The target was a Fido domain-containing protein from Elsinoe.

Target sequence: MATIRSTHFLTAANVQTLHRLIMGMEIPLSQPSMLSSACESPANLQHYTGETNKFQIASHLAEKVARNHPFQDGNKRTSLLAADVFLRLNGAHLSVGGSQAIDELANAQVNVVTGRWTGEELGKYYQKIGTH

Starting antibody Fv, numbered sequentially along each chain: VH: EVQLQESGPSLVKPSQTLSLTCSVTGDLNIINLLSWIRKFPGNKLEYMGYILTEYFIKYHPSLKSRISITRDTSKNQYYLQLNSVTTEDTATYYCARPETPYWGQGTSVTVSS VL: DIVLTQSPATLSVTPGDSVSLSCRASQSISSALHWYQQKSHESPRLLIKYASTPDSGIPSRFSGSGSGTDFTLSINSVETEDFGMYFCQQSMQTPYTFGGGTKLEIK

Here is the predicted structure of the unmutated complex.
């Protein structure tokens, strides 16, 4: 059996980089363990459940970054960008329109943070707007 | 192995648009920015802007009204467009992923009548 | 914009000398300062990231220190291949900016 190509996961350092880019400045990480936990959770999901749907793994990352609140500000926008960058590393992407759609799409994170959506429902939304 | 190479005209007339291409080979990692940086005569460097995705692009504020950075993922190419150039835009232009880091060799552009 | 002021503008030395190059920021940039070397007809080369962390493959004679507004690049026992331009760059906030450079030249 040929080795199945493994999923490429984002590290805490990767997500900190994305956060700095979104904020346009370095903002100290207020809760390093919360970020590490959020970044480890997608690989744990795949390991324990066998999840192979990249949009569900991406939404799980986004859910954890948004809910764990590891940054003082910008958690929702960072969670969205992290999910899309994860997808792009794994052969997919979110079909965000135009040159500036990140703020518009980050509102989906509000549904997850407020409990209106599960991470699974966010993943279905991502799959609906995503391209493989 | 990642390689970046700038291409475009070496001479542009004032008031015209400067258009440069950065061709990238071996690059599988979108996490690192593609940036445009220029070096003026006298060794002054300016970070012009960067692109992460088609919707995540940042420009130096002094250039924002006349700069455009875009990409074509099917060709793995990135583009710099600078409108309404003057002689003050004469510089060596680099594309780079500075955090990795990878730098192109640079392309010299003169703006002159 | 955050202004980075490098001094001296030119530093003339003999191989084997040890030198220090200064970079000062117009406001605190914590440790978000990076050092580049650029030799004639070459692209910039990252030496030190985040004030004090050498990039992969950088000779141990290069080291960086400082935080806040005052930063130093040190070269212990300068070698002939070290002559060229040295730039600091801040990534604390956009727009990212470079210092004016220090030219390291042979005496």
């Amino acid at each position: 059996m040929a080795t199945i190509r493994s999923t490429h996961f984002l590290t805490a350092a990767n997500v900190q980089t994305l956060h700095r880019l979104i904020m346009g400045m370095e903002i100290p990480l207020s809760q390093p363990s919360m970020l590490s936990s959020a970044c480890e959770s997608p690989a744990n999901l795949q390991h324990y459940t066998g999840e192979t749907n990249k949009f569900q793994i991406a939404s799980h990352l986004a859910e954890k970054v948004a809910r764990n609140h590891p940054f003082q500000d910008g958690n929702k926008r960072t969670s969205l960008l992290a999910a899309d960058v994860f997808l792009r590393l794994n052969g997919a992407h979110l079909s965000v329109g135009g040159s500036q759609a990140i703020d518009e799409l980050a509102n989906a994170q509000v549904n997850v943070v407020t409990g209106r959506w599960t991470g699974e429902e966010l993943g279905k939304y991502y799959q609906k707007i995503g391209t493989h | 192995e990642v390689q970046l190479q700038e291409s475009g005209p070496s001479l542009v007339k004032p008031s015209q648009t400067l258009s440069l291409t950065c061709s990238v080979t071996g690059d599988l990692n979108i996490i690192n920015l593609l940036s445009w940086i220029r070096k003026f005569p006298g060794n002054k460097l300016e970070y012009m802007g960067y692109i992460l995705t088609e919707y995540f692009i940042k420009y130096h504020p002094s250039l924002k009204s006349r700069i455009s950075i875009t990409r074509d993922t099917s060709k793995n190419q990135y583009y710099l467009q600078l409108n309404s150039v003057t002689t003050e835009d004469t510089a060596t232009y680099y594309c780079a992923r500075p955090e990795t880091p990878y730098w192109g060799q640079g392309t010299s552009v003169t703006v002159s009548s | 914009d955050i202004v980075l002021t490098q001094s001296p503008a030119t530093l003339s030395v003999t191989p084997g000398d040890s030198v220090s190059l200064s970079c000062r920021a117009s406001q605190s940039i914590s440790s978000a300062l990076h050092w580049y070397q650029q030799k004639s007809h070459e692209s910039p080369r990252l030496l030190i990231k985040y004030a004090s962390t050498p990039d992969s493959g950088i000779p141990s004679r290069f080291s960086g220190s400082g935080s806040g507004t005052d930063f130093t690049l040190s070269i212990n026992s300068v070698e002939t291949e070290d002559f060229g331009m040295y730039f600091c760059q801040q990534s604390m906030q956009t727009p990212y900016t470079f210092g004016g450079g220090t030219k390291l030249e042979i005496k």

Every structure and binding outcome here was computed, and none was measured.

## Variant 1

Changing VH leucine 28 to asparagine, isoleucine 31 to threonine and phenylalanine 56 to tryptophan left predicted affinity about the same. VH Thr31 traded target Asn14 and Val85 for Leu18. The larger VH Trp56 kept target Ile22 and reached Ile102 but left Leu21 and Leu81. Contacts were mostly redistributed, and the starting design remained the incumbent.

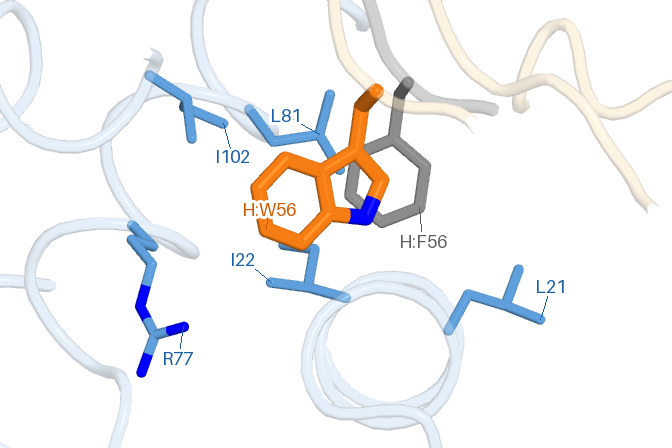
VH phenylalanine 56 (gray) to tryptophan (orange), with target residues (blue) including Leu21, Ile22, Leu81 and Ile102. The close-ups each come from a single predicted structure, whose polar contacts are dashed; only those that persist from model to model count as bonds in the text.

## Variant 2

Substituting VH leucine 52 to glutamine, VH phenylalanine 56 to methionine and VL threonine 94 to lysine was predicted to weaken binding greatly. No reliable pose emerged. VH Leu52 and Phe56 had both rested against target Leu81, so polar glutamine may have suited that greasy surface poorly, though any of the substitutions could have been responsible.

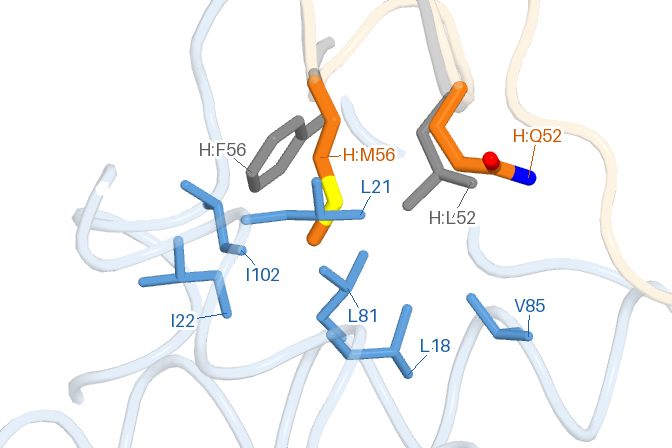
VH phenylalanine 56 to methionine and leucine 52 to glutamine, overlaid on the earlier pose near target Leu21, Ile22 and Leu81.

## Variant 3

VH isoleucine 30 to leucine and lysine 58 to proline were computed to be roughly neutral, and were not kept. VH Leu30 left target Arg88 and only grazed Leu89, while VH Pro58 gave up marginal contacts. Target Leu21 lost VH Leu33 and Phe56 but gained VH Leu52, perhaps in compensation.

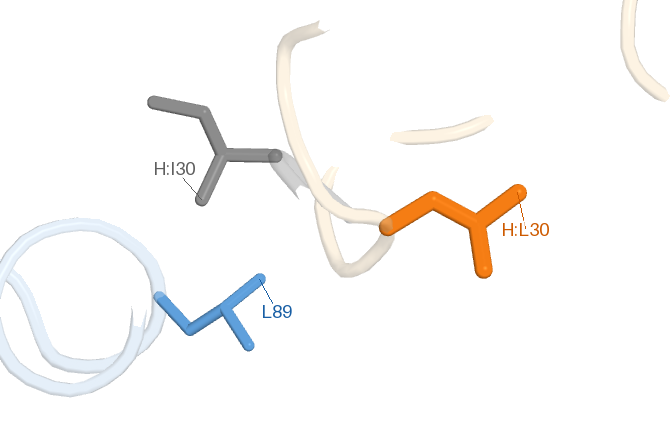
VH isoleucine 30 to leucine beside target Leu89, with the old binder overlaid on the new pose.

## Variant 4

With VH threonine 53 to leucine and VL glutamine 93 to arginine, predicted affinity was higher, making this the incumbent. VH Leu53 still lay against target Arg88 and added Val85, while VL Arg93 retained target Met25. Leucine plausibly suited valine and the hydrocarbon stem of arginine better than threonine had, but neither substitution was tested alone.

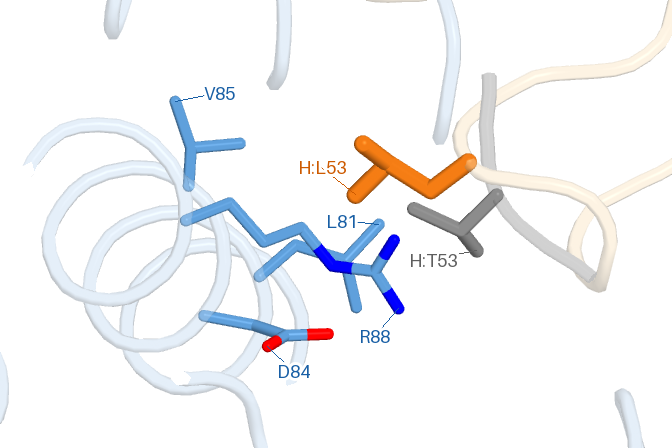
VH threonine 53 to leucine, with target Leu81, Asp84, Val85 and Arg88.

## Variant 5

Predicted binding hardly moved with VH isoleucine 31 to leucine, leucine 33 to isoleucine and leucine 52 to methionine. VH Leu31 exchanged target Asn14 for Val85, and the other new side chains kept their predecessors' partners. This patch seemed tolerant of similar hydrophobic residues, and the incumbent stood.

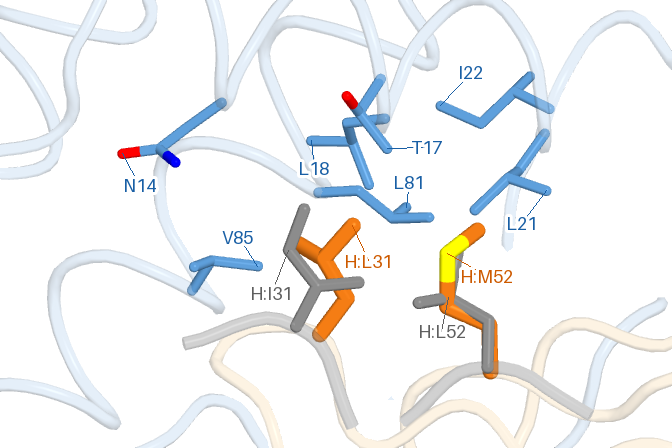
VH isoleucine 31 to leucine and leucine 52 to methionine, near target Thr17, Leu18, Leu21 and Val85.

## Variant 6

VH tyrosine 50 to glutamate, VH leucine 52 to arginine and VL tyrosine 96 to aspartate were predicted to destabilize the complex severely. The model found no convincing pose. The original VH side chains had covered target Leu21, and VL Tyr96 had hydrogen-bonded to target Arg20. Burying charge against leucine would probably have been costly.

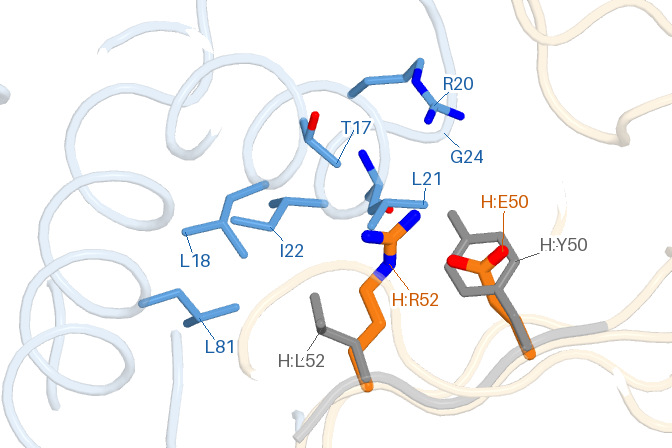
VH leucine 52 to arginine and tyrosine 50 to glutamate, overlaid on the earlier pose near target Leu18, Arg20 and Leu21.

## Variant 7

VH asparagine 29 to tyrosine, VH phenylalanine 56 to valine and VL alanine 32 to tyrosine were predicted to strengthen binding, and all were carried forward. VL Tyr32 reached target Arg20 and Glu26, hydrogen-bonding to the latter, where alanine had made no lasting contact. The smaller VH Val56 kept target Ile22 and traded Ile102 for Leu81, while VH Tyr29 stayed unengaged. VH Lys58 also gained a hydrogen bond to the target Ile22 backbone, so the benefit may have had several sources.

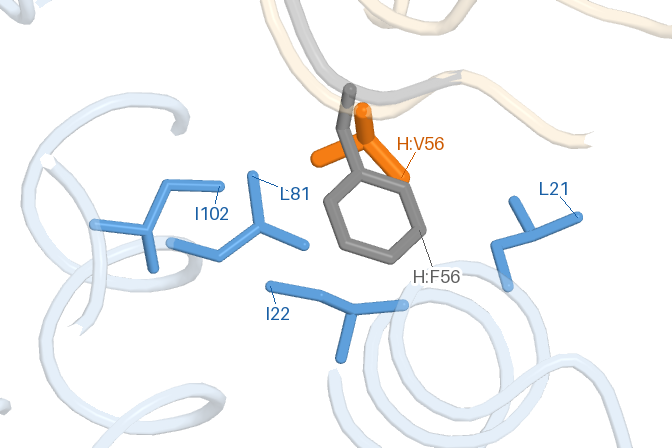
VH phenylalanine 56 to valine, with target Leu21, Ile22, Leu81 and Ile102.

## Variant 8

A variant carrying VH tyrosine 50 to lysine, VH leucine 53 to methionine and VL serine 91 to isoleucine was far less likely to bind, by the model. VH Lys50 preserved the hydrogen bond to the target Leu21 backbone but not the ring's packing, and VL Ile91 lost its backbone hydrogen bond to target Arg20. Bonds to the target Ile22 and Gly24 backbones also disappeared. These losses apparently outweighed VH Met53 reaching target Leu81.

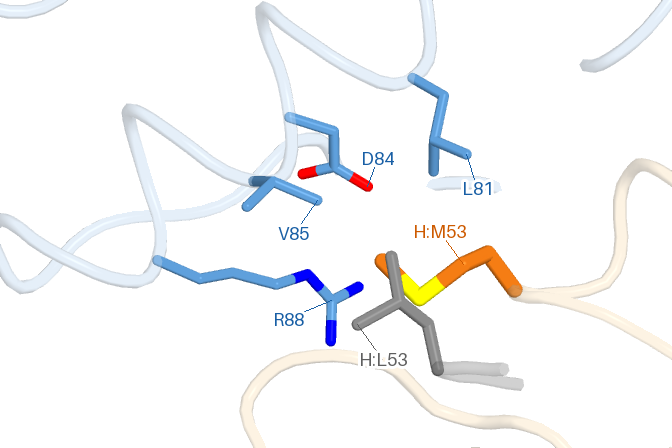
VH leucine 53 to methionine, with target Leu81, Val85 and Arg88.

## Variant 9

VH threonine 100 to serine and VL threonine 53 to glutamine made little difference to predicted affinity. Neither position touched the target consistently before or after, which probably explained the indifference. The incumbent stayed.

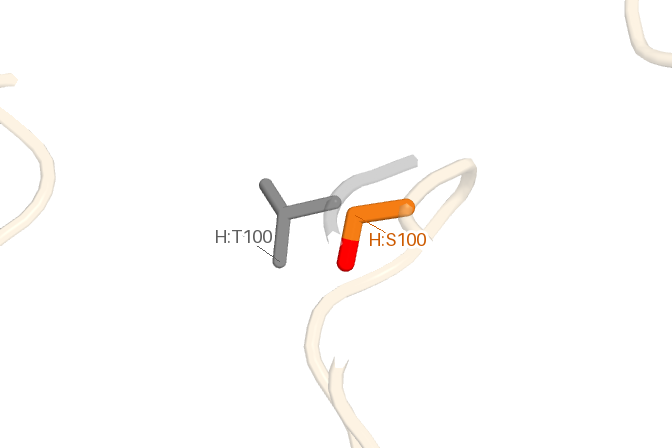
VH threonine 100 to serine, with no target residue near enough to draw.

## Variant 10

Together, VH glutamate 99 to tyrosine, VL serine 91 to glutamate and VL tyrosine 96 to leucine were computed to be unfavorable. VL Glu91 formed a salt bridge with target Arg20, but the bridge from VH Glu99 and the hydrogen bonds from VL Ser91 and Tyr96 were gone. Relocating the negative charge apparently could not replace that polar network.

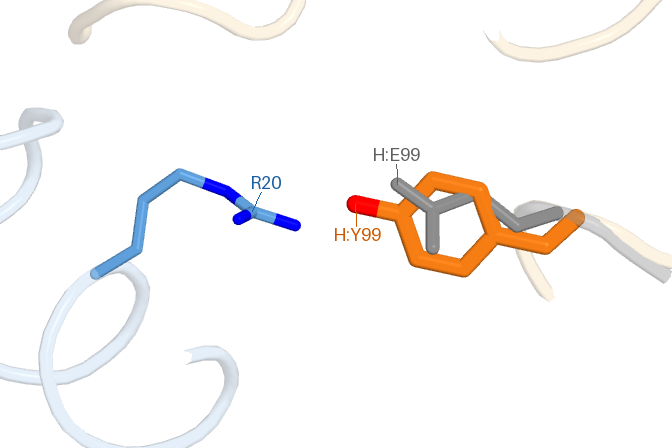
VH glutamate 99 to tyrosine beside target Arg20.

## Variant 11

Predicted affinity was much lower with VH tyrosine 50 to tryptophan, VH tyrosine 55 to phenylalanine and VL arginine 93 to serine. Without a dependable pose, causes could only be inferred. Phenylalanine lacked the hydroxyl available to VH Tyr55 for bonding to target Asp84, tryptophan may have crowded target Leu21, and serine offered little surface to target Met25.

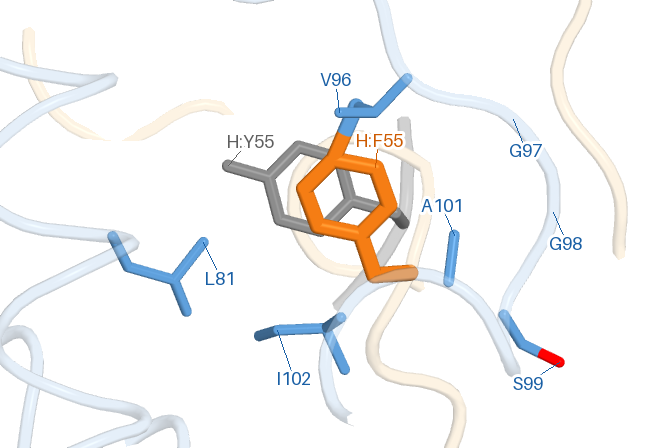
VH tyrosine 55 to phenylalanine, with target Leu81, Val96, Gly98 and Ile102.

## Variant 12

VH proline 98 to glutamate, VL serine 30 to phenylalanine and VL alanine 51 to isoleucine were predicted to stabilize the complex, giving a new incumbent. Of these, only VL Phe30 engaged the target, lying against Glu26. That added surface may have helped, although indirect effects of the others remained possible. The gain came despite VH Glu54 losing its salt bridge to target Arg88.

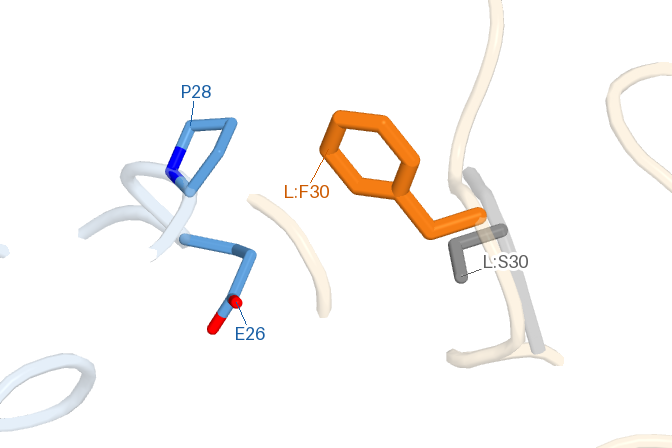
VL serine 30 to phenylalanine, with target Glu26 and Pro28.

## Variant 13

Combining VH isoleucine 30 to phenylalanine, VH lysine 58 to threonine and VL serine 91 to aspartate was predicted to weaken binding. VH Phe30 spread from target Leu89 onto Leu10, Asn14, Leu18 and Val85, and VL Asp91 added a salt bridge to target Arg20. However, VH Thr58 lost the bond to the target Ile22 backbone and the contact with Gly24. Those losses may have mattered more, but the contacts did not clearly explain the result.

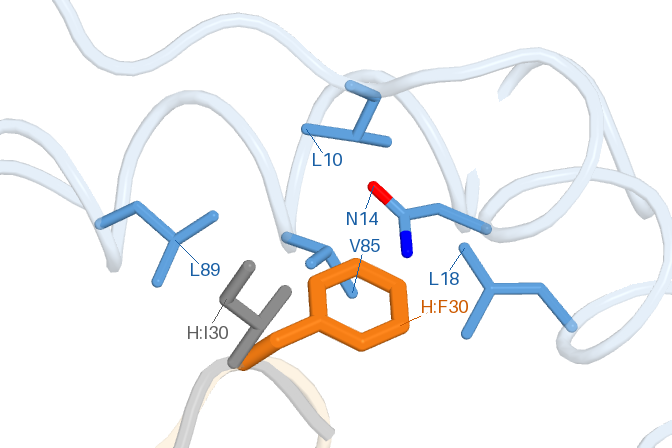
VH isoleucine 30 to phenylalanine, with target Leu10, Asn14, Leu18, Val85 and Leu89.

## Variant 14

VH tyrosine 55 to leucine and lysine 58 to arginine lowered predicted affinity. VH Leu55 retained target Leu81, Val96 and Ile102 but lost Gly98 and the hydrogen bond to Asp84. VH Arg58 kept lysine's contacts and added a bond to the target Met23 backbone, so the missing tyrosine seemed the likelier cause.

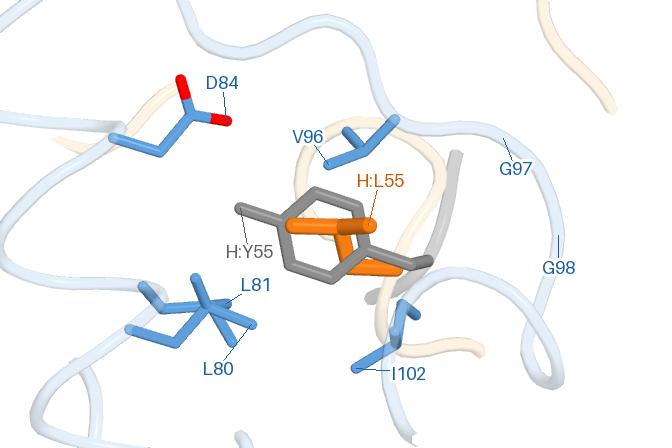
VH tyrosine 55 to leucine, with target Leu81, Asp84, Val96, Gly98 and Ile102.

## Variant 15

By the model, VH isoleucine 31 to alanine, VH leucine 33 to methionine and VL phenylalanine 30 to leucine made binding less likely. VH Met33 and VL Leu30 kept their respective target partners, Leu21 and Glu26. VH Ala31 no longer reached target Asn14, Thr17 or Leu18, suggesting that alanine was too short there.

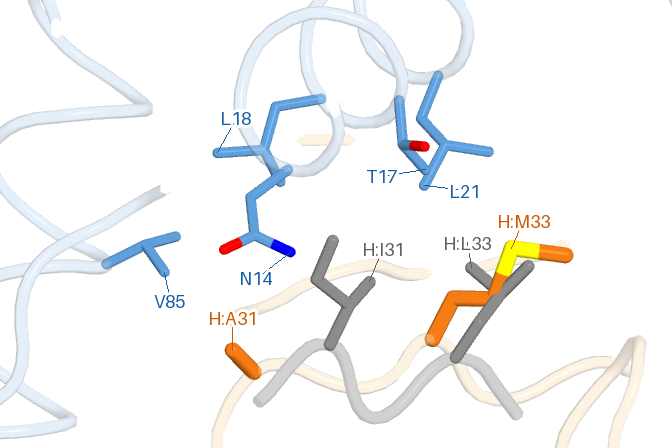
VH isoleucine 31 to alanine and leucine 33 to methionine, near target Asn14, Thr17, Leu18 and Leu21.

## What the predictions favored

Variant 12 was the best overall, with a confidently modelled interface and much higher predicted affinity than the start. It carried VH Tyr29, Leu53, Val56 and Glu98, and VL Phe30, Tyr32, Ile51 and Arg93.

Final sequence: VH: EVQLQESGPSLVKPSQTLSLTCSVTGDLYIINLLSWIRKFPGNKLEYMGYILLEYVIKYHPSLKSRISITRDTSKNQYYLQLNSVTTEDTATYYCAREETPYWGQGTSVTVSS VL: DIVLTQSPATLSVTPGDSVSLSCRASQSIFSYLHWYQQKSHESPRLLIKYISTPDSGIPSRFSGSGSGTDFTLSINSVETEDFGMYFCQQSMRTPYTFGGGTKLEIK

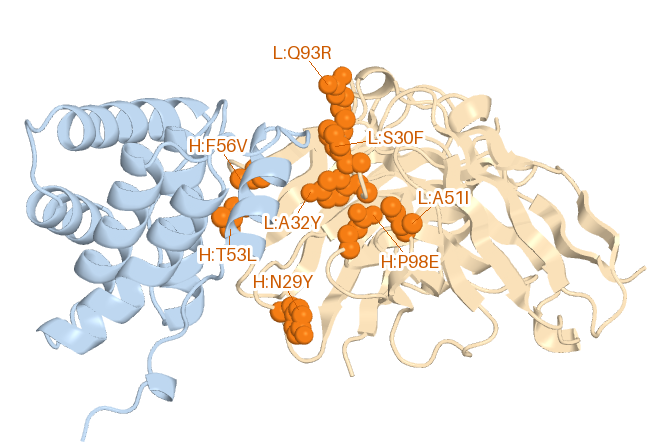
The final complex, with the target pale blue, the binder pale orange and substituted side chains as orange spheres.

The predictions favored hydrophobic side chains against the target's helices: VH Ile31 on Leu18, Leu33 on Leu21, Val56 on Ile22 and Leu81, and Leu53 along Arg88. Tyrosine suited VH 50 and 55, combining packing with hydrogen bonds to the target Leu21 backbone and Asp84, respectively.

Around target Arg20 and the Gly24 to Glu26 loop, the model preferred aromatic residues at VL 30 and 32, with hydrogen bonds from VL Ser91, Tyr96 and the backbones of VL Met92 and Thr94. A long basic residue at VH 58 reached the target Ile22 backbone.

Although substitutions were always tested in combination, the predictions argued against polar or charged residues at VH 52, replacing VH Tyr50 or Tyr55, shrinking VH 31 to alanine, and giving up established hydrogen bonds for a new salt bridge.